Student: The target is the ribosomal silencing factor RsfS from Bacillota: MENLAKFVKSLDEKHAEDIVVLDMQNHSPIYDYMIITTAKNDRLAQGIIRELKDLEGTTDLTLKHIEGAHHAEWVLADFGTIVVHVFTPETRLEYNLEKLWADVPRVNIEGMLV

The starting nanobody, numbered sequentially, is: EVQLLESGGGEVQPGGSLRLSCAASGFSFAFSRMSWYRQAPGKQREWVSYISIAGKTEYAESVKGRFTISRDNAKNTLYLQMSSLRAEDTAVYYCAKRRIGSRNPRNPDDMAVWGQGTLVTVKP

Here is the predicted structure of the unmutated complex.
């Protein structure tokens, strides 16, 4: 939970929008949490990518790898137990991971944003 | 480092079956769209099958009903179950990881990573 709150706060500070956290603990052998969020444009996405890389220094999680060519408009950052998906608005709706994982519990993040 | 390693190729009689495996490492397999391609001697590499992150599958018309693509995300492994094999199925089979966010599911230029291939030979 402490690592999760750091991720959510950092994303919010970098203007990531519509942050959704899925509790994957009963639905994945690998991930505890999946974070899905939106970056309005490429400039904001690049700032979020930079911040995600810096989270390695402020959490006990290691950035295993990051995917997302400039063309893709979908950035995946894998920290082992936490995976972060940053989408542009159109791409988020197109792939619709929230619908794919509709049966997975959501985490209430309002307390992490204050 | 991203790697794809195919195995399970070999010689088989017409009408026989083989199961190809593709061991993946260095990327988030569970969120990757994956494909099988094949290349017969002297021919262009051609798309065989696709599987989405949700497990939805597509097949080339020439293999539909005979081949089954599947994935095991816990083992980071892609499979191709081949049955009712014919001489024209003789080829090197390649596992491919699609580029994240690519729009053309069958275009080989949209693949980010290719395996080294495994040879399937169908002989009388």
């Amino acid at each position: 939970m402490e690592n999760l709150a750091k991720f959510v706060k950092s994303l919010d500070e970098k203007h990531a929008e519509d942050i959704v956290v899925l509790d994957m603990q009963n639905h994945s052998p690998i991930y505890d949490y999946m974070i899905i969020t939106t970056a309005k444009n490429d400039r904001l996405a690049q700032g979020i990518i930079r911040e995600l890389k810096d989270l390695e220094g402020t959490t006990d999680l290691t950035l295993k790898h990051i995917e997302g060519a400039h063309h893709a408009e979908w950035v995946l950052a894998d920290f082992g137990t936490i995976v972060v998906h940053v989408f542009t608005p159109e791409t988020r709706l197109e792939y619709n991971l929230e619908k794919l994982w509709a049966d997975v519990p959501r985490v209430n993040i309002e307390g992490m944003l204050v | 480092e991203v790697q794809l390693l195919e195995s399970g190729g070999g010689e088989v009689q017409p009408g026989g079956s083989l199961r190809l495996s593709c061991a993946a490492s260095g990327f988030s397999f569970a969120f990757s769209r994956m494909s099988w391609y094949r290349q017969a001697p002297g021919k262009q590499r051609e798309w065989v099958s696709y599987i989405s992150i949700a497990g939805k599958t597509e097949y080339a018309e020439s293999v539909k009903g005979r081949f089954t693509i599947s994935r095991d995300n816990a083992k980071n492994t892609l499979y191709l179950q081949m049955s009712s094999l014919r001489a024209e199925d003789t080829a090197v089979y390649y596992c491919a990881k699609r580029r994240i966010g690519s729009r053309n599911p069958r275009n080989p230029d949209d693949m980010a990573v290719w395996g080294q291939g495994t040879l399937v030979t169908v002989k009388p």

Tutor: All structures and binding effects here are computed predictions, not measurements.

Student: Is the first trial, A54G in the binder's CDR2, affinity-enhancing, affinity-reducing or affinity-neutral?

Tutor: Affinity-enhancing, by prediction, so it becomes the current lead. Ala54 rests against the target's Leu100, which glycine only grazes, while the binder's neighbouring Ile53 gains contact with target Trp74. Removing the methyl group may let the loop settle more closely.

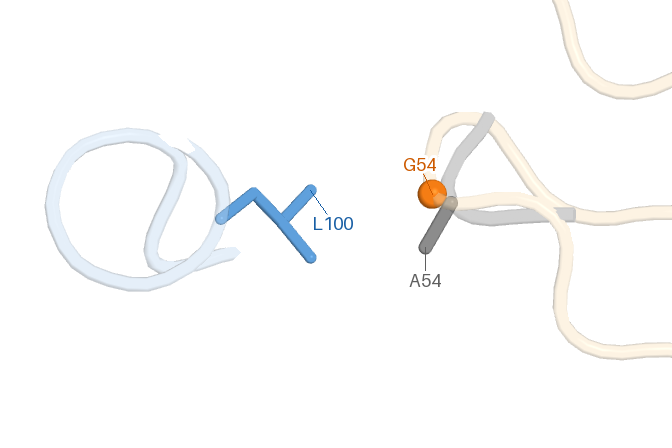
A54G beside target Leu100, with the old side chain gray, the new one orange and the target blue. The close-ups each come from a single predicted structure, whose polar contacts are dashed; some don't hold up in repeat predictions, and the text doesn't count them.

Student: Relative to the current lead, would R103Y in CDR3 raise or lower binding?

Tutor: Lower it, the predictions say. Arg103 forms salt bridges with the target's Glu73 and Glu94, whereas tyrosine hardly reaches Glu94. The binder's Ile53 also loses target Trp101. This acidic patch probably prefers a positive charge.

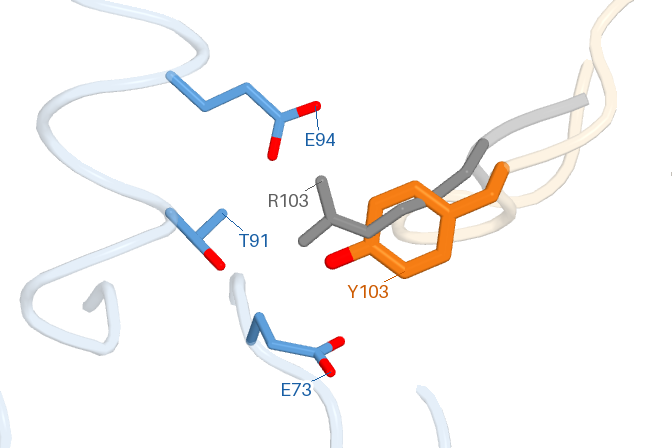
R103Y with target Glu73, Thr91 and Glu94.

Student: Should I expect S102A in CDR3 to boost binding?

Tutor: No, expect little change, and Ser102 stays. Its backbone hydrogen bond to the target's Tyr95 gives way to a glancing contact, suggesting that this bond contributes little.

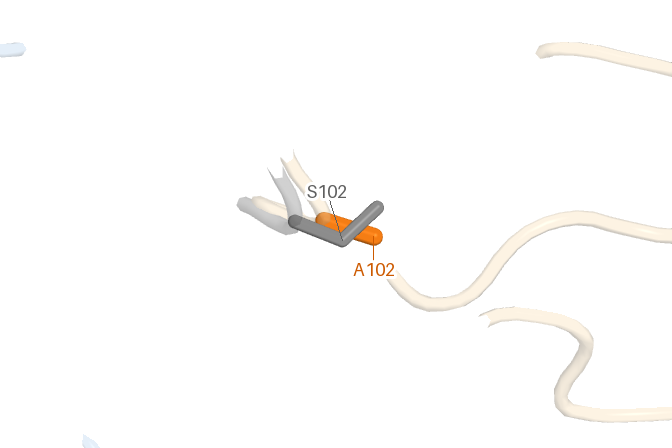
S102A, with no target residue close enough to draw.

Student: How would you categorise K97R in CDR3?

Tutor: As strongly affinity-reducing in the prediction. Lys97 makes a salt bridge with the target's Glu67. Arginine keeps the charge, but the mutant cannot be placed reliably on the target, so its contacts are unknown. Perhaps its broader tip fits poorly there.

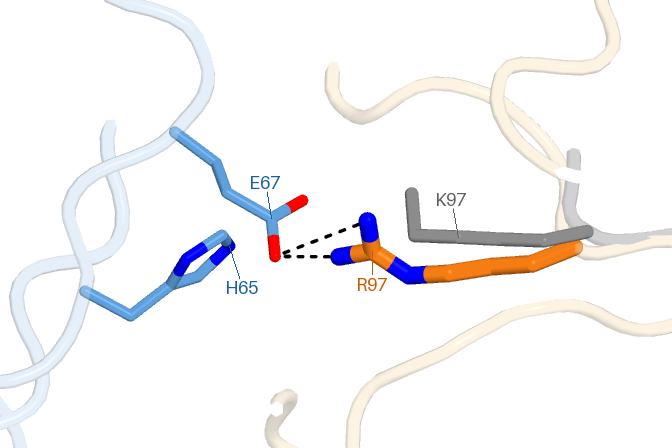
K97R with target His65 and Glu67.

Student: Would S28I in CDR1 be expected to raise or lower binding?

Tutor: Lower it sharply, according to the model. Ser28 lies against the target's Leu76 and hydrogen-bonds to its Asp78. No dependable binding arrangement emerges with isoleucine, but losing the hydroxyl and adding bulk are both plausible causes.

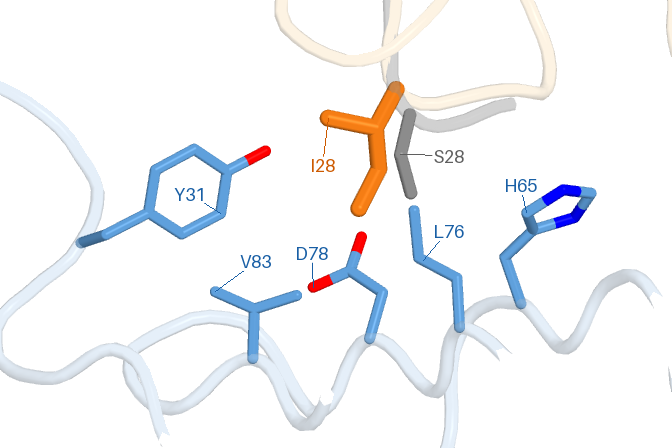
S28I among target Tyr31, His65, Leu76, Asp78 and Val83.

Student: Should R33Q in CDR1 boost binding?

Tutor: Yes, a boost is predicted, and it joins A54G in the current lead. Arg33 presses against the target's Tyr95 and hydrogen-bonds to it, while glutamine only brushes it. These contacts don't explain the gain. Possibly, partly burying arginine's charge costs more than its interactions repay.

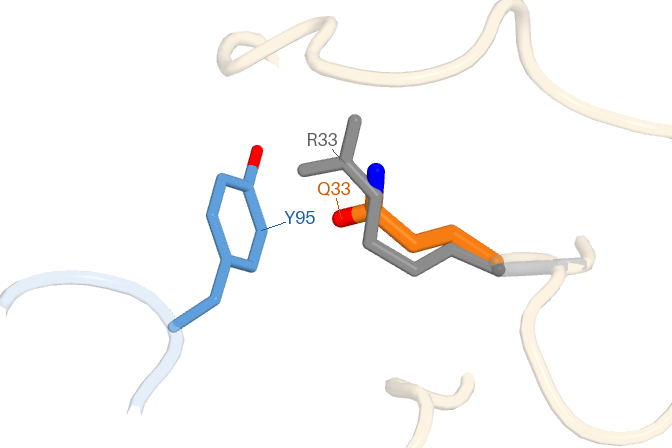
R33Q beside target Tyr95.

Student: Which category does S28W in CDR1 fall into?

Tutor: Predicted to be severely affinity-reducing. Serine's contacts with target Leu76 and Asp78 give way to a complex too uncertain to interpret. As with isoleucine, a large hydrophobic group seems a poor substitute for a small hydrogen-bond donor.

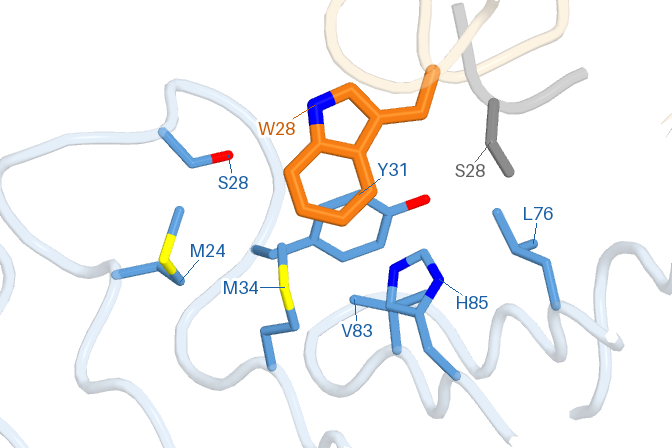
S28W with target residues including Tyr31, Met34, Leu76 and His85.

Student: Would R98P in CDR3 raise or lower binding?

Tutor: Raise it, by prediction, so the current lead now carries A54G, R33Q and R98P. Neither arginine nor proline keeps a lasting contact with the target, so the effect looks indirect. Proline restricts the backbone and might hold CDR3 in a shape suited to binding.

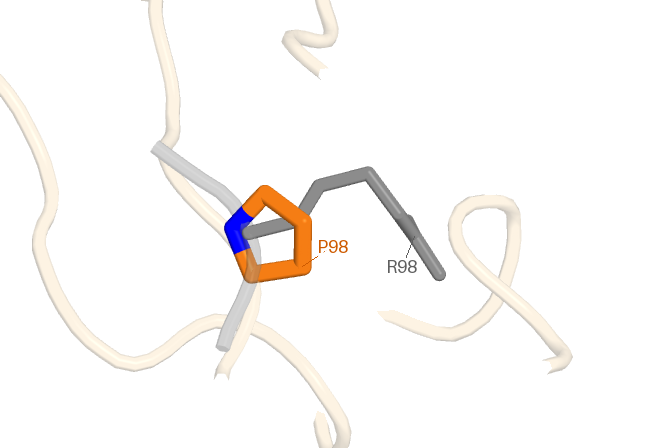
R98P, with no target residue near enough to show.

Student: Should I expect a boost from F27S in CDR1?

Tutor: No, expect a steep decline. Phe27 leans on the target's His65, whereas serine makes a backbone hydrogen bond to target Tyr31 and a hydrogen bond to Asp78. The binder's Ser28 switches from target Asp78 to Glu67, its Gly26 loses a backbone bond to His65, and its Ile53 leaves Trp101. The aromatic ring apparently keeps CDR1 aligned, and the new bonds don't seem to compensate.

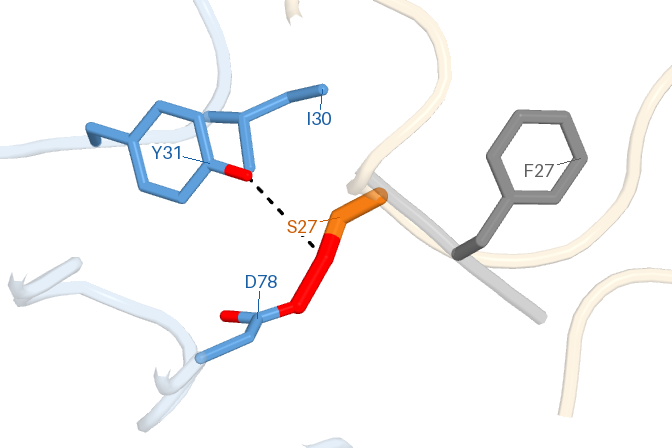
F27S near target Ile30, Tyr31 and Asp78, with the old binder laid onto the new pose.

Student: How would you classify G101N in CDR3?

Tutor: As roughly affinity-neutral in the model, so Gly101 stays. Glycine makes a backbone hydrogen bond to the target's Tyr95. Asparagine sits against Tyr95 and hydrogen-bonds to it and to target Glu73. However, the binder's Ser102 loses its bond to Tyr95, and its Ile53 loses target Leu100. The gains and losses may cancel.

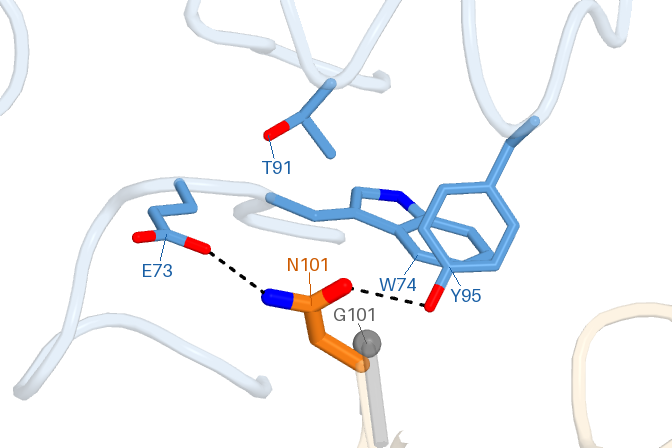
G101N with target Glu73, Trp74, Thr91 and Tyr95.

Student: Relative to the current lead, would R103I in CDR3 strengthen or weaken binding?

Tutor: It is expected to weaken it. The salt bridges to target Glu73 and Glu94 disappear, and isoleucine merely skims Tyr95. The binder's Ile100 gains a backbone hydrogen bond to target Glu67, but that seems too little to replace the charge pairing.

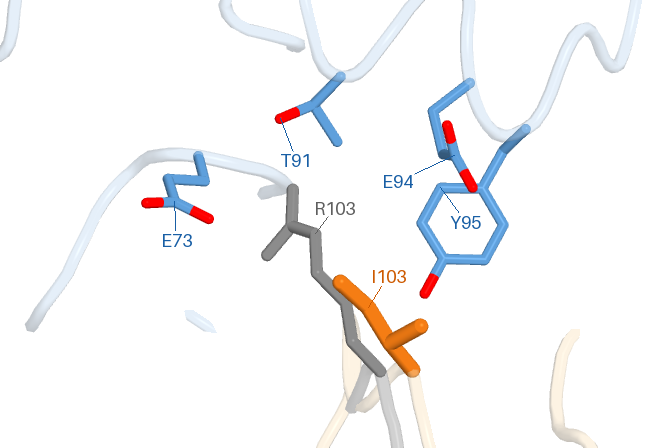
R103I with target Glu73, Thr91, Glu94 and Tyr95.

Student: Should R103Y boost binding now that R33Q and R98P are present?

Tutor: No, a decline is predicted again. This time tyrosine lies against the target's Glu94 and hydrogen-bonds to it. Even so, a neutral side chain appears unable to match arginine's salt bridges with Glu73 and Glu94.

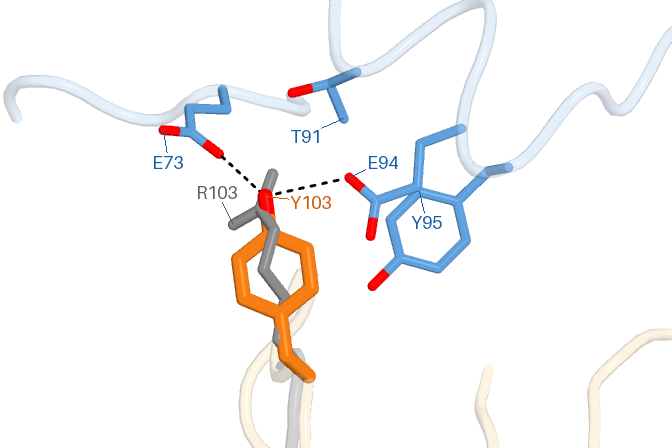
R103Y among target Glu73, Thr91, Glu94 and Tyr95.

Student: Is F31I in CDR1 enhancing, reducing or neutral for affinity?

Tutor: Greatly reducing, as modelled. The binder's Phe31 nestles among target Tyr31, Met34, Leu76, Val83, His85 and Trp101. Isoleucine no longer reaches Met34, His85 or Trp101. Elsewhere, binder Ile53 loses target Trp74, though binder Ser28 gains packing against Asp78. This largely hydrophobic pocket probably needs the breadth of an aromatic ring to fill it.

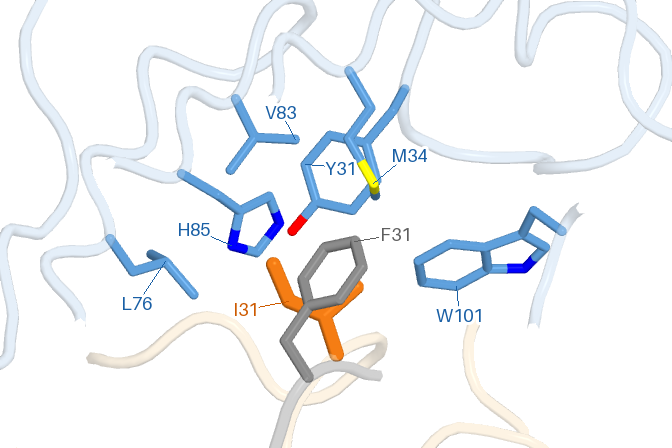
F31I among target Tyr31, Met34, Leu76, Val83, His85 and Trp101.

Student: Would I100Y in CDR3 raise or lower binding?

Tutor: Lower it considerably, by prediction. Ile100 fits against the target's Glu67, Trp74 and Leu76. Tyrosine keeps those, reaches target Gly68 and hydrogen-bonds to Trp74, while binder Ser28 gains a backbone bond to Glu67. But the binder's Phe27, Ile53 and Ser102 lose their interactions with target His65, Leu100 and Tyr95, respectively. The larger ring may win local contacts by displacing the rest of the interface.

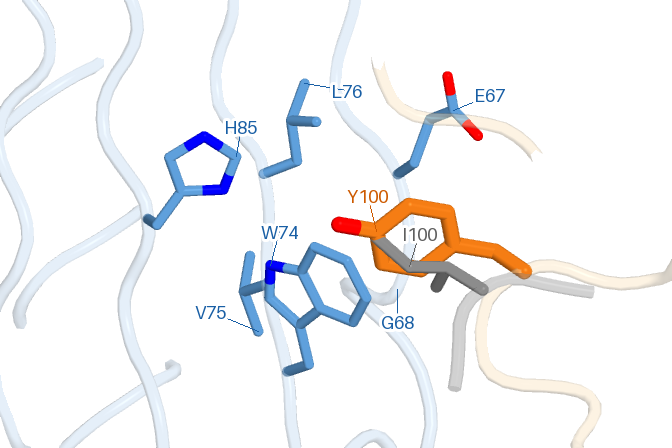
I100Y with target residues including Glu67, Gly68, Trp74 and Leu76.

Student: Should I expect S28L in CDR1 to improve binding?

Tutor: No, expect a large drop. Leucine touches the target's Tyr31, Leu76, Asp78 and Val83, but cannot make serine's hydrogen bond to Asp78. The binder's Gly26 also loses its bond to target His65, and its Phe31 loses Val83. Leucine likely crowds its neighbours while covering a charged group that it cannot satisfy.

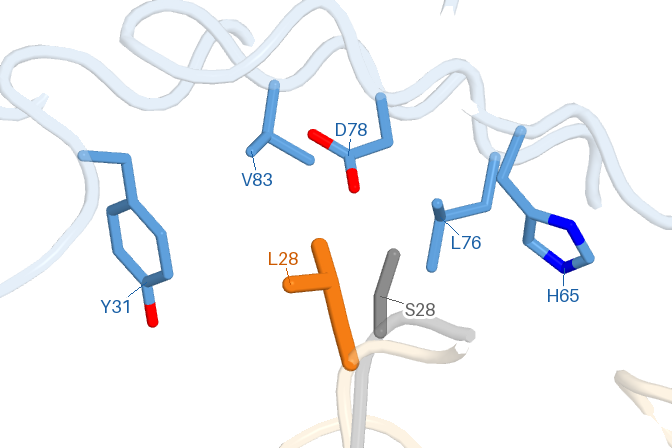
S28L among target Tyr31, His65, Leu76, Asp78 and Val83.

Student: What is the category for G101Y in CDR3?

Tutor: Affinity-reducing, in the prediction. Tyrosine lies across the target's Glu73, Thr91 and Tyr95, but glycine's backbone hydrogen bond to Tyr95 is gone. Asparagine still bonds to Tyr95 and is tolerated, so a polar link here may matter more than added surface.

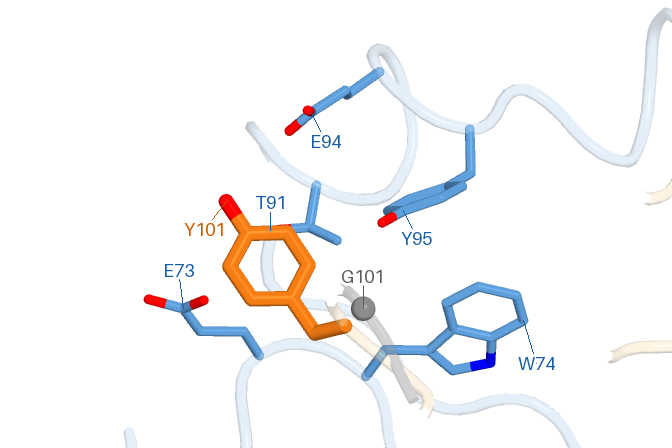
G101Y with target Glu73, Trp74, Thr91, Glu94 and Tyr95.

Student: Would G54F in CDR2 move binding up or down?

Tutor: Far down, the model suggests. Phenylalanine presses on the target's Leu100, which glycine scarcely meets. Meanwhile, the binder's Ile53 loses target Leu100 and Trp101, and its Phe31 loses Trp101 too. Together with glycine's advantage over alanine, this implies that a side chain here obstructs more valuable packing.

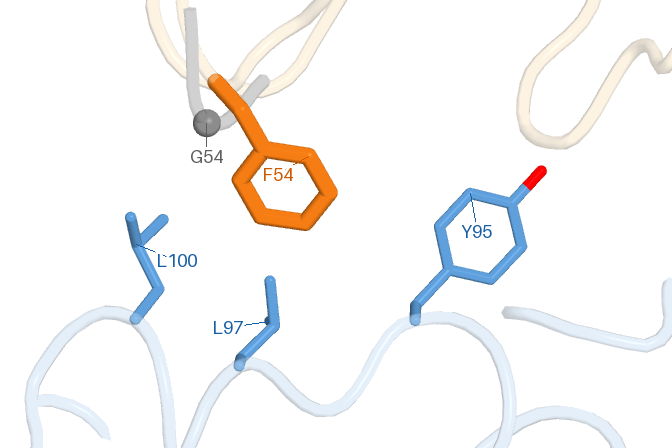
G54F with target Tyr95, Leu97 and Leu100.

Student: Should I expect I53V in CDR2 to boost binding?

Tutor: No, expect a decline. Ile53 spans the target's Trp74, Leu100 and Trp101. Valine, a carbon smaller, misses Trp74, and the binder's Ser102 loses its backbone bond to target Tyr95. Isoleucine's extra reach seems useful on this hydrophobic surface.

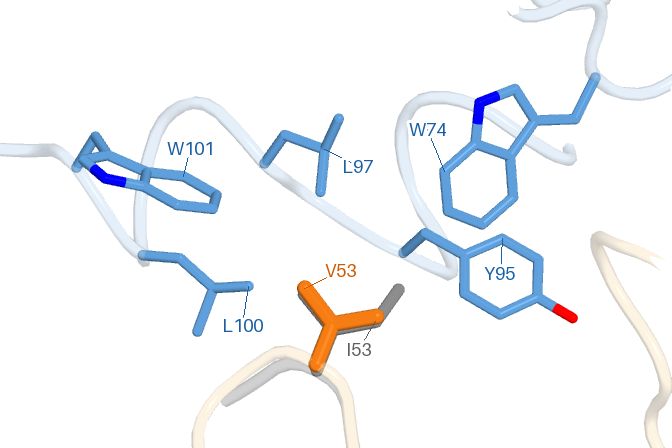
I53V with target Trp74, Tyr95, Leu97, Leu100 and Trp101.

Student: Which design is best overall?

Tutor: The one with the mutations A54G, R33Q and R98P: EVQLLESGGGEVQPGGSLRLSCAASGFSFAFSQMSWYRQAPGKQREWVSYISIGGKTEYAESVKGRFTISRDNAKNTLYLQMSSLRAEDTAVYYCAKPRIGSRNPRNPDDMAVWGQGTLVTVKP

It is predicted to bind far better than the starting nanobody, with moderate confidence in the modelled interface.

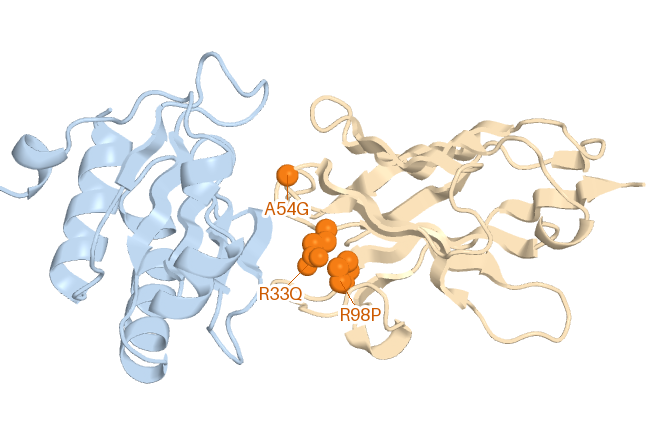
The whole final complex, with the target pale blue, the binder pale orange and the side chains changed from the start as orange spheres.

Student: So what does this target want from a binder?

Tutor: The predictions favor a closely fitted hydrophobic core. The binder's aromatic Phe31 fills the pocket that includes target Met34, Val83 and Trp101. Its Ile53 reaches across target Trp74, Leu100 and Trp101, and its Ile100 covers Trp74 and Leu76. Smaller replacements at 31 and 53 fare worse, as does a larger one at 100.

Around that core, they favor specific partners. The binder's Phe27 supplies a ring against target His65, and its small Ser28 offers a hydroxyl to Asp78. Positive charges meet the target's acidic residues: binder Lys97 pairs with Glu67, where even arginine is a poor substitute, and binder Arg103 with Glu73 and Glu94.

They also favor glycine at binder position 54, glutamine at 33 and proline at 98, although these make little or no contact themselves. They argue against bulk at 28 and 54, tyrosine at 101, losing the charge at 103, and gaining local contacts at the expense of the surrounding interface.